# Shaping a minibinder for ribosomal protein uL24

The surface our binder covers is an exposed β-strand, a small hydrophobic patch beside it, and a rim of lysines and arginines. It belongs to the large ribosomal subunit protein uL24 of Buchnera aphidicola subsp. Schizaphis graminum.

Target sequence: MALKLRRNDEIIILTGKDKGKKGIIKNILSSNKAIVNGLNLVKKHQKPLPSQNKNGGILEKEAPIQISNIAIFNPELKKADRIGFRFEEGKKVRFFKSNKKTIK

Starting binder, 84 residues: MEELLEELKFNVSTMLEYGVNDIVFDFDDGEVDYYFKLKRDPKDPSTILVTIVGADNDKKVSAKDKEKLEDKLNEFVKEFLKQQ

In silico complex, binder last:
């Protein structure tokens, strides 16, 4: 099995409130979702817990994003791209489909 | 091996921080590109299981070698979780 998107890939958001923003993948989940650093932030109200000395407040944390809503960012062409697989010197590697350049 | 263990620690830490039960990641040791799955049992959240779910460029790696690697990684995760 080959993963198209991987941790540390630069991606661009295709839809929603963060559309057009770039980010770095933190993790890939097996449910076809990814966590992207600093993107898809959701606000959580932390309830006050006086018995635990917790004051409530608003926290922000990255929510998982459906992989269908993100794309690999091609830095040479400065646009969203697609990922292909090919063999180079007997080793399977990923490449940007638009300019056929190998993804490291 | 040190780089793989650091990657494993990062992914386990993310599972704990974000409360997710499944993570997949890959690791290229320079020759073989391994694909790992981390799975947490909801009934036993203190246990995280590491499995090799695939590998590319693995012509020189036997099934027994993969099993030994899996066993080593699972032992490491067990010890890492004791420290959390």
């Amino acid at each position: 099995m080959a993963l198209k998107l991987r941790r540390n890939d630069e991606i661009i958001i295709l839809t929603g409130k963060d559309k057009g923003k770039k980010g770095i993948i933190k993790n890939i989940l097996s449910s076809n979702k990814a966590i992207v650093n600093g993107l898809n932030l959701v606000k959580k109200h932390q309830k006050p817990l006086p018995s635990q000395n917790k004051n409530g407040g608003i926290l922000e944390k990255e929510a998982p994003i459906q992989i269908s809503n993100i794309a690999i960012f091609n830095p040479e062409l400065k646009k969203a791209d697609r990922i292909g697989f090919r063999f180079e010197e007997g080793k399977k590697v990923r490449f940007f489909k638009s300019n056929k350049k190998t993804i490291k | 091996m040190e780089e793989l263990l650091e990657e494993l620690k990062f992914n386990v830490s993310t599972m704990l921080e974000y409360g997710v039960n499944d993570i997949v990641f890959d690791f290229d040791d320079g020759e073989v590109d391994y694909y790992f799955k981390l799975k947490r049992d909801p009934k036993d959240p203190s246990t995280i299981l590491v499995t090799i779910v695939g590998a590319d460029n693995d012509k020189k790696v036997s099934a027994k070698d993969k099993e030994k690697l899996e066993d080593k990684l699972n032992e490491f995760v067990k010890e890492f979780l004791k420290q959390q």

Every structure and binding effect here is computed, not measured. Each trial mutates the baseline, the best binder so far.

## Trial 1

Binder N11, in the first helix, hydrogen-bonds to target N27. V24, in the first strand, touches target L3, I28 and S30 and pairs backbones with I28. Might N11→Q with V24→L make a weaker predicted binder?

Result: Not weaker; slightly stronger in the prediction, and both mutations are kept. Q11 and L24 preserve those hydrogen bonds, while the leucine trades packing against target I28 for M1. Its longer reach may help, but this trial cannot separate the two mutations.

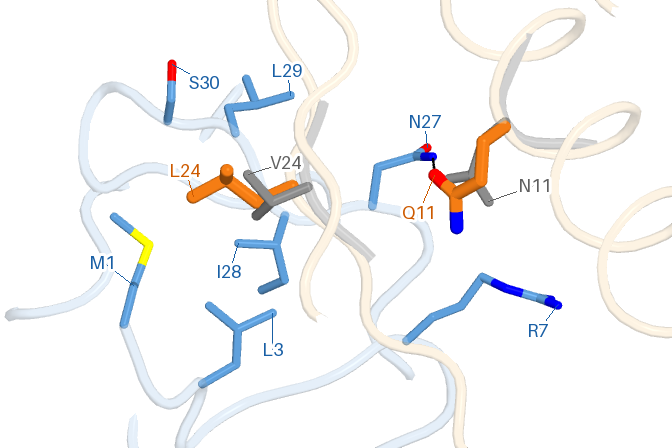
V24→L and N11→Q near target M1, L3, N27 and I28, with old side chains gray, new ones orange and target residues blue. Each close-up shows one of several predicted models, with close polar atoms joined by dashes; the text goes by what most predictions agree on, which may be fewer bonds.

## Trial 2

Binder Y18, in the first helix, lies against target I35 and hydrogen-bonds to K26 and E62. Loop residue V20 touches target L29. Do Y18→M and V20→W reduce predicted affinity?

Result: Yes, the prediction falls sharply, and the baseline stays. No reliable binding arrangement emerges. Tryptophan may be too bulky here, though losing the ring at position 18 could also matter.

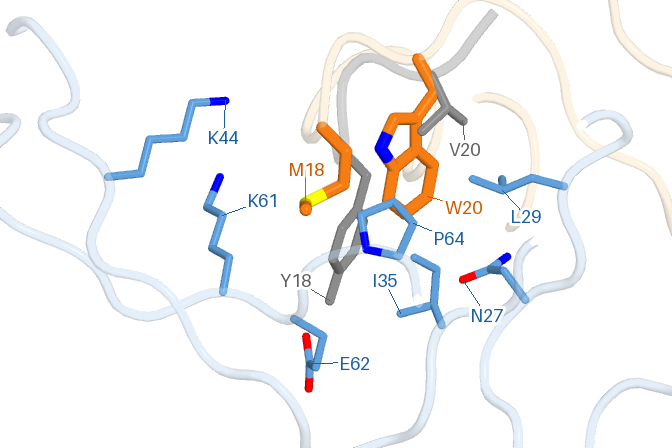
Y18→M and V20→W near target L29, I35 and E62.

## Trial 3

Binder D22, in the first strand, touches and hydrogen-bonds to target S30. Is D22→N tolerated without loss of predicted affinity?

Result: Yes, computed affinity is about unchanged, and we keep the baseline. Asparagine only grazes target L29 and S30, suggesting that the hydrogen bond contributes little.

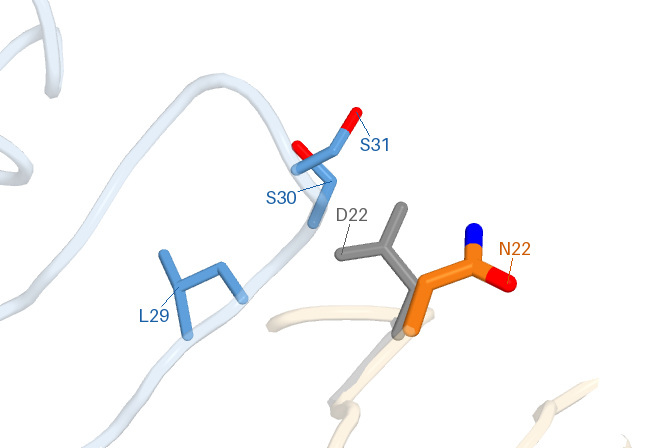
D22→N beside target L29, S30 and S31.

## Trial 4

Further along that strand, D28 forms a salt bridge with target K91. Would you expect D28→Q to weaken binding?

Result: Not weaker, just about equivalent in the model, so D28 stays. Glutamine finds no lasting partner, but binder E31 now pairs with target K91, perhaps compensating.

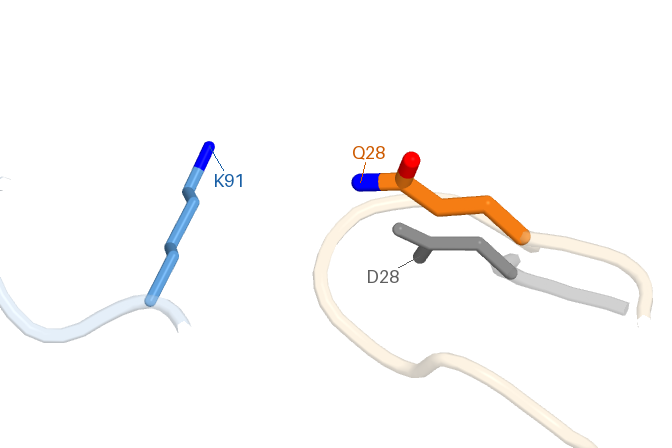
D28→Q beside target K91.

## Trial 5

Binder I23, in the first strand, rests against target N27, and loop residue G30 brushes target K91. Do I23→F and G30→D reduce modelled affinity?

Result: Yes, the predicted loss is large, and neither is kept. The binder has no convincing placement. The ring may crowd the paired strands, or the loop may need glycine's flexibility.

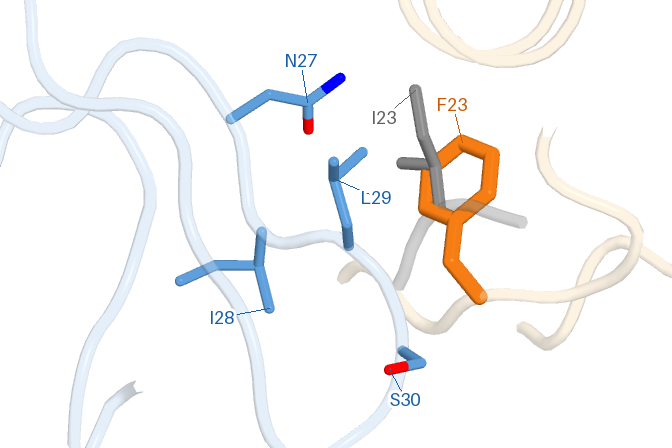
I23→F near target N27, I28, L29 and S30.

## Trial 6

Binder D26, in the first strand, lies against target R6 and forms a salt bridge with it. Is D26→N tolerated without a predicted loss?

Result: Yes, and predicted affinity even improves, giving a new baseline. Asparagine still touches R6, without the salt bridge. A neutral amide may be cheaper to strip of water, or may ease repulsion among the binder's many acidic residues.

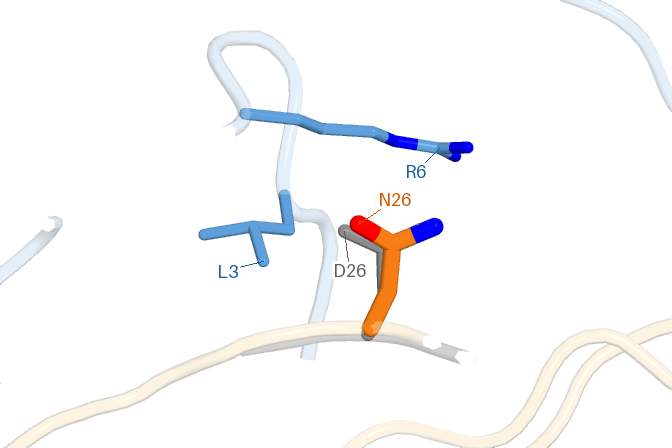
D26→N beside target L3 and R6.

## Trial 7

Binder I23 still rests against target N27. Might I23→Y, alone, make a weaker predicted binder?

Result: Yes, weaker by prediction, so isoleucine stays. The modelled complex is too uncertain to read contacts from. Together with trial 5, this suggests that position 23 lacks room for an aromatic ring.

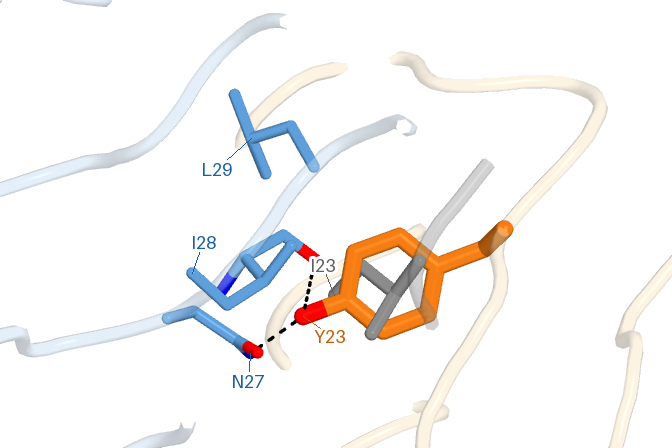
I23→Y near target N27, I28 and L29.

## Trial 8

Binder N57, in a loop, leans on target K91. Does N57→Q reduce computed affinity?

Result: No, it leaves the prediction much as it is, and the baseline stands. Glutamine makes no persistent target contact, so that packing seems dispensable, or is offset by new contacts from the first helix.

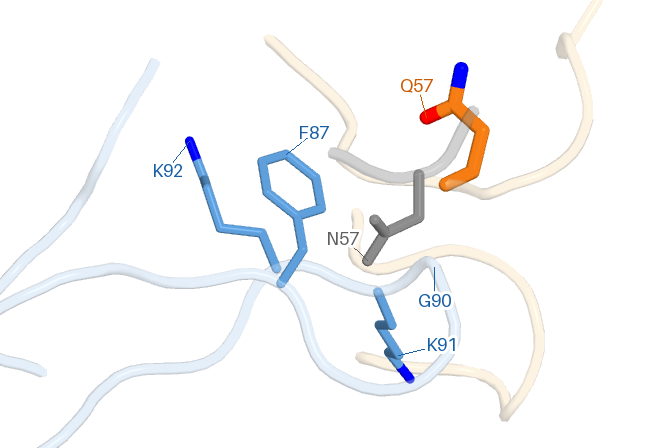
N57→Q near target G90, K91 and K92.

## Trial 9

Binder Q11 hydrogen-bonds to target N27. Is the reversal Q11→N tolerated in the model?

Result: Yes, with predicted affinity essentially unchanged; Q11 stays. Either amide reaches target N27, which hints that L24 supplies the small gain in trial 1.

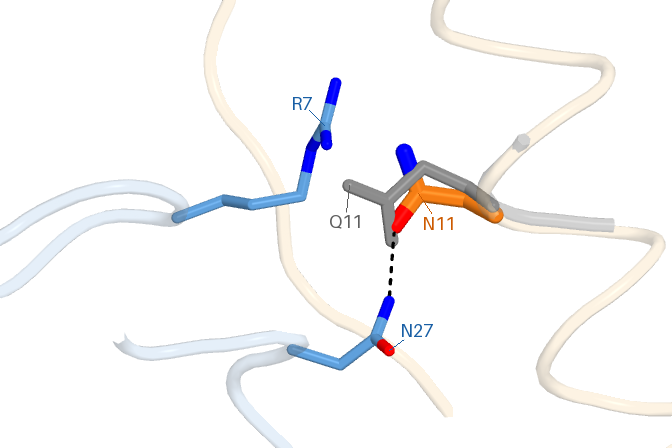
Q11→N near target R7 and N27.

## Trial 10

Binder L24 touches target M1 and S30, N26 touches target R6, and N57 touches target K91. Would you expect L24→I, N26→D and N57→D together to weaken binding?

Result: Yes, predicted binding weakens, and all three are dropped. I24 adds packing against target L3 and I28, D26 regains its salt bridge, and D57 merely skims target G90. Undoing trial 6 probably explains some of the loss; extra contacts need not mean a better design.

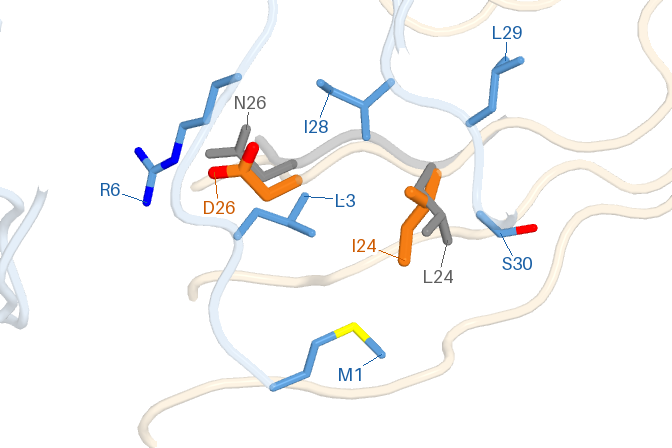
L24→I and N26→D near target L3, R6 and I28.

## Trial 11

Binder Y18 contacts target K26, I35, K61 and E62, hydrogen-bonding to K26 and E62, while I23 meets target N27. Do Y18→H and I23→V reduce predicted affinity?

Result: No, they raise the prediction slightly, and both join the baseline. Histidine keeps a ring against target I35 and E62, and valine only brushes the target strand. Smaller side chains may let the partners settle more comfortably, though neither mutation can claim the credit alone.

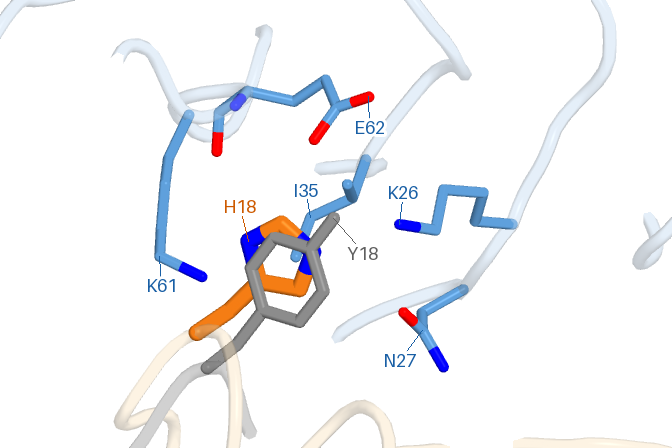
Y18→H near target K26, I35, K61 and E62.

## Trial 12

Binder L38, in the second strand, has no regular contact with the target. Is L38→A tolerated without loss of computed affinity?

Result: Yes, and predicted affinity even improves, so A38 is carried forward. Alanine has no regular target partner either, and the contacts do not explain the gain.

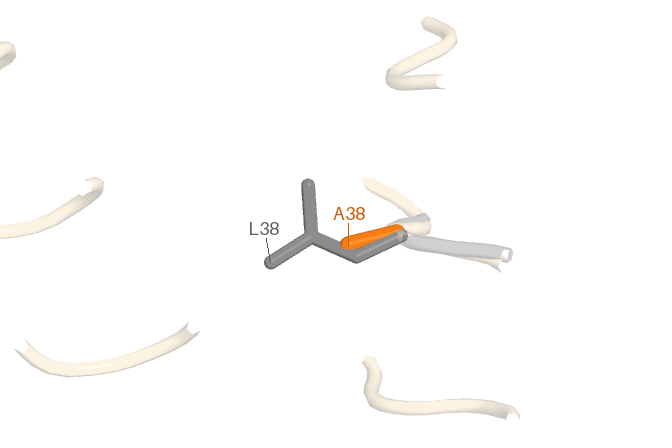
L38→A, with no target residue close enough to draw.

## Trial 13

Binder D33, also in the second strand, forms a salt bridge with target R6. Might D33→Q make a weaker predicted binder?

Result: Not weaker, just comparable in the model, and the baseline is unchanged. Glutamine makes only glancing contact with target R6 and K92, so this salt bridge appears expendable.

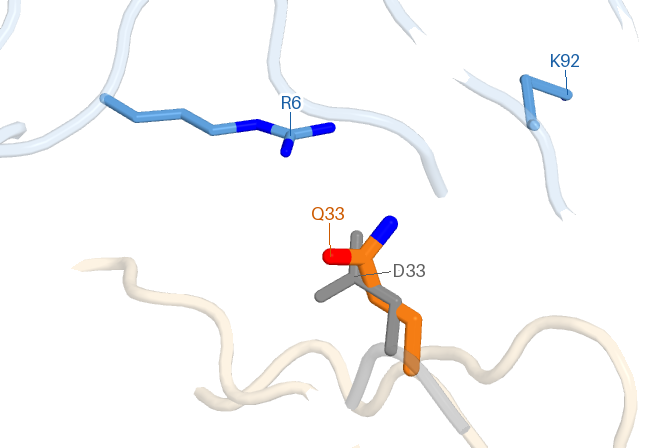
D33→Q near target R6 and K92.

## Trial 14

Binder L24 touches target L3 and S30. N57 touches target K91 and hydrogen-bonds to the K92 backbone, while V77, in the binder's second helix, has no lasting target contact. Do L24→V, N57→D and V77→I reduce modelled affinity?

Result: Yes, the prediction drops, and none is kept. V24 retains the strand pairing, D57 loses its target contacts, and I77 gains none. N57→D also features in trial 10, making it a suspect, but both trials also replace L24 with a β-branched residue.

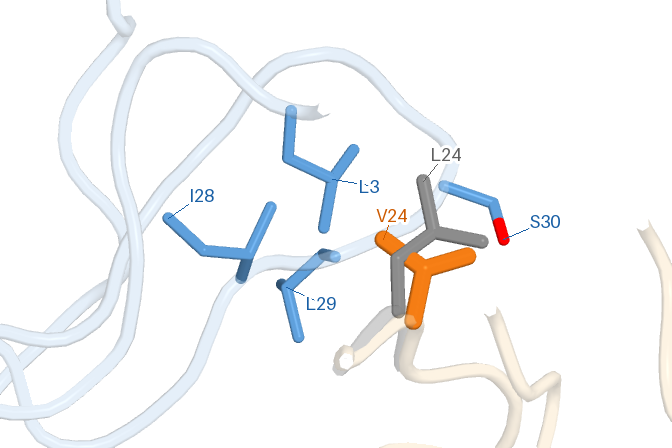
L24→V near target L3, I28 and S30.

## Trial 15

Binder D33 pairs with target R6, while T51 and G54, in the binder's third strand, make no consistent target contact. Are D33→Q, T51→V and G54→S tolerated without a predicted loss?

Result: Yes, and computed affinity improves, so all three enter the baseline. Q33 now touches target K91 and hydrogen-bonds to the K92 backbone. S54 hydrogen-bonds to the backbone of target M1, and V51 remains off the interface. Since D33→Q alone is neutral, the gain probably needs at least one of the others, perhaps through serine's new bond or valine's preference for strands.

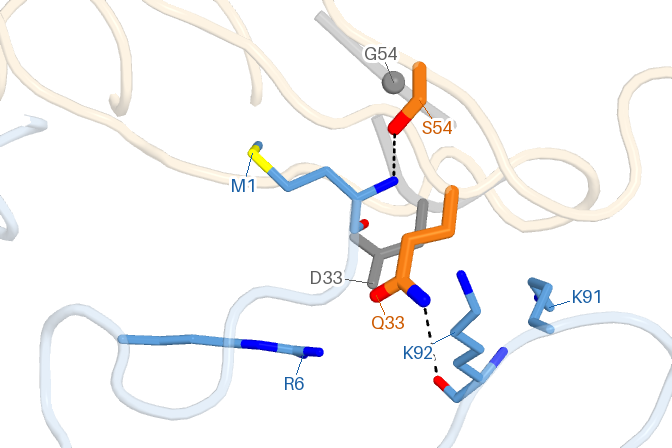
D33→Q and G54→S near target M1, R6, K91 and K92.

## Trial 16

Binder V23 touches target N27, and D28 forms a salt bridge with target K91. D56, in the third strand, holds target K92 by a salt bridge and a hydrogen bond to its backbone. Would you expect V23→Y, D28→E and D56→Y to weaken binding?

Result: Yes, predicted binding is far weaker, and the baseline stays. No trustworthy complex emerges. Tyrosine at 23 is harmful alone in trial 7, and losing D56's bonds may add to the damage.

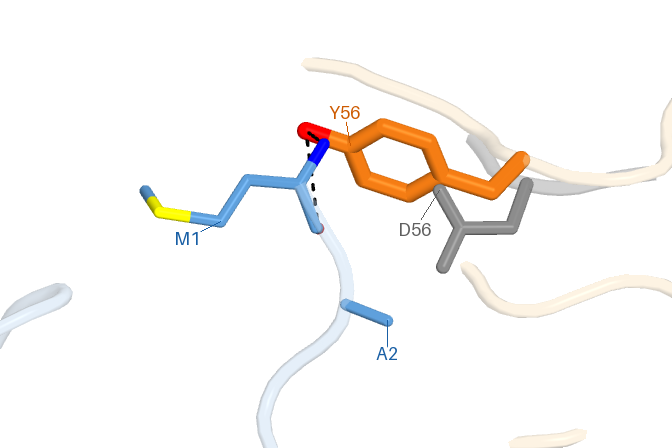
D56→Y near target M1 and A2, with the old binder laid onto the new pose.

## Trial 17

Binder L24 nestles against target L3, I28 and S30. Does L24→H reduce predicted affinity?

Result: Yes, the computed loss is large, so leucine stays. Histidine keeps the backbone bond to target I28 but loses the packing there, and binder E17 loses its salt bridge to target K61. A polar ring probably suits this largely hydrophobic spot poorly.

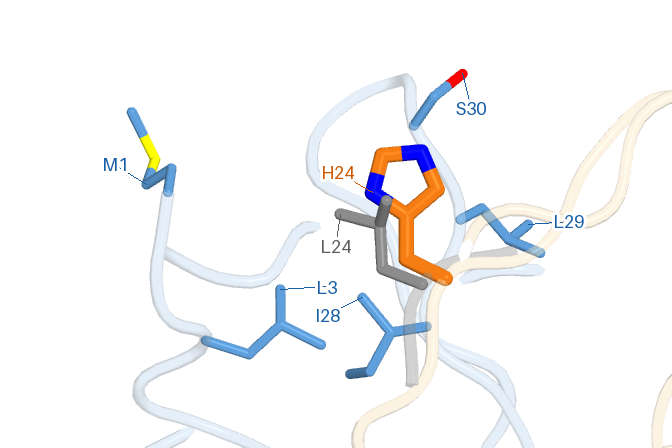
L24→H near target L3, I28 and S30.

## Trial 18

Binder V23 rests on target N27, and K37, in the second strand, grazes target S30. Are V23→I and K37→E tolerated without loss of modelled affinity?

Result: No, a little predicted affinity is lost, and neither is kept. I23 only brushes target I28, L29 and S30, and E37 still grazes target S30. Binder L24 loses its packing against target I28, perhaps nudged by its larger neighbor, though the charge reversal could also contribute.

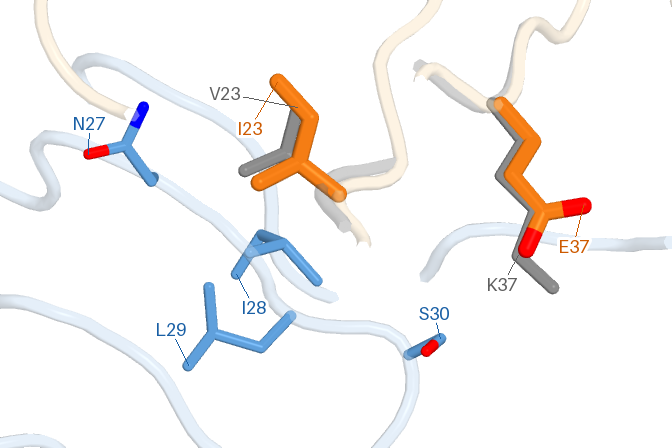
V23→I and K37→E near target N27, I28, L29 and S30.

## What this target wants

The best design is the baseline from trial 15, predicted to be far better than the start, with a confidently modelled interface. It carries N11→Q, Y18→H, I23→V, V24→L, D26→N, D33→Q, L38→A, T51→V and G54→S.

Final binder: MEELLEELKFQVSTMLEHGVNDVLFNFDDGEVQYYFKAKRDPKDPSTILVVIVSADNDKKVSAKDKEKLEDKLNEFVKEFLKQQ

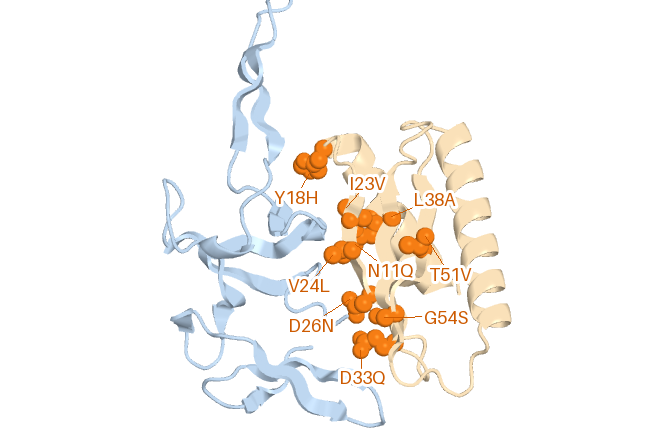
The final complex, with the target pale blue, the binder pale orange and side chains that differ from the start as orange spheres.

The predictions favor a binder strand paired with the backbone of target I28, carrying leucine at 24, a small aliphatic residue at 23, and neutral asparagine at 26 against target R6. Alongside it, the favored designs place an amide at 11 by target N27, histidine or tyrosine at 18 over target I35 and E62, and valine at 20 on target L29.

At the rim, binder D28, Q33, D56 and N57 engage the target's G90 to K92 loop, and binder S54 reaches target M1. Alanine at 38 is also favored, for reasons the interface does not reveal.

The predictions argue against aromatic residues at 23 and histidine at 24 and, less certainly, against tryptophan at 20, tyrosine at 56 and aspartate at 57. Although this target surface is basic, they do not reward every salt bridge: those from binder positions 28 and 33 are each expendable, and position 26 fares better without one.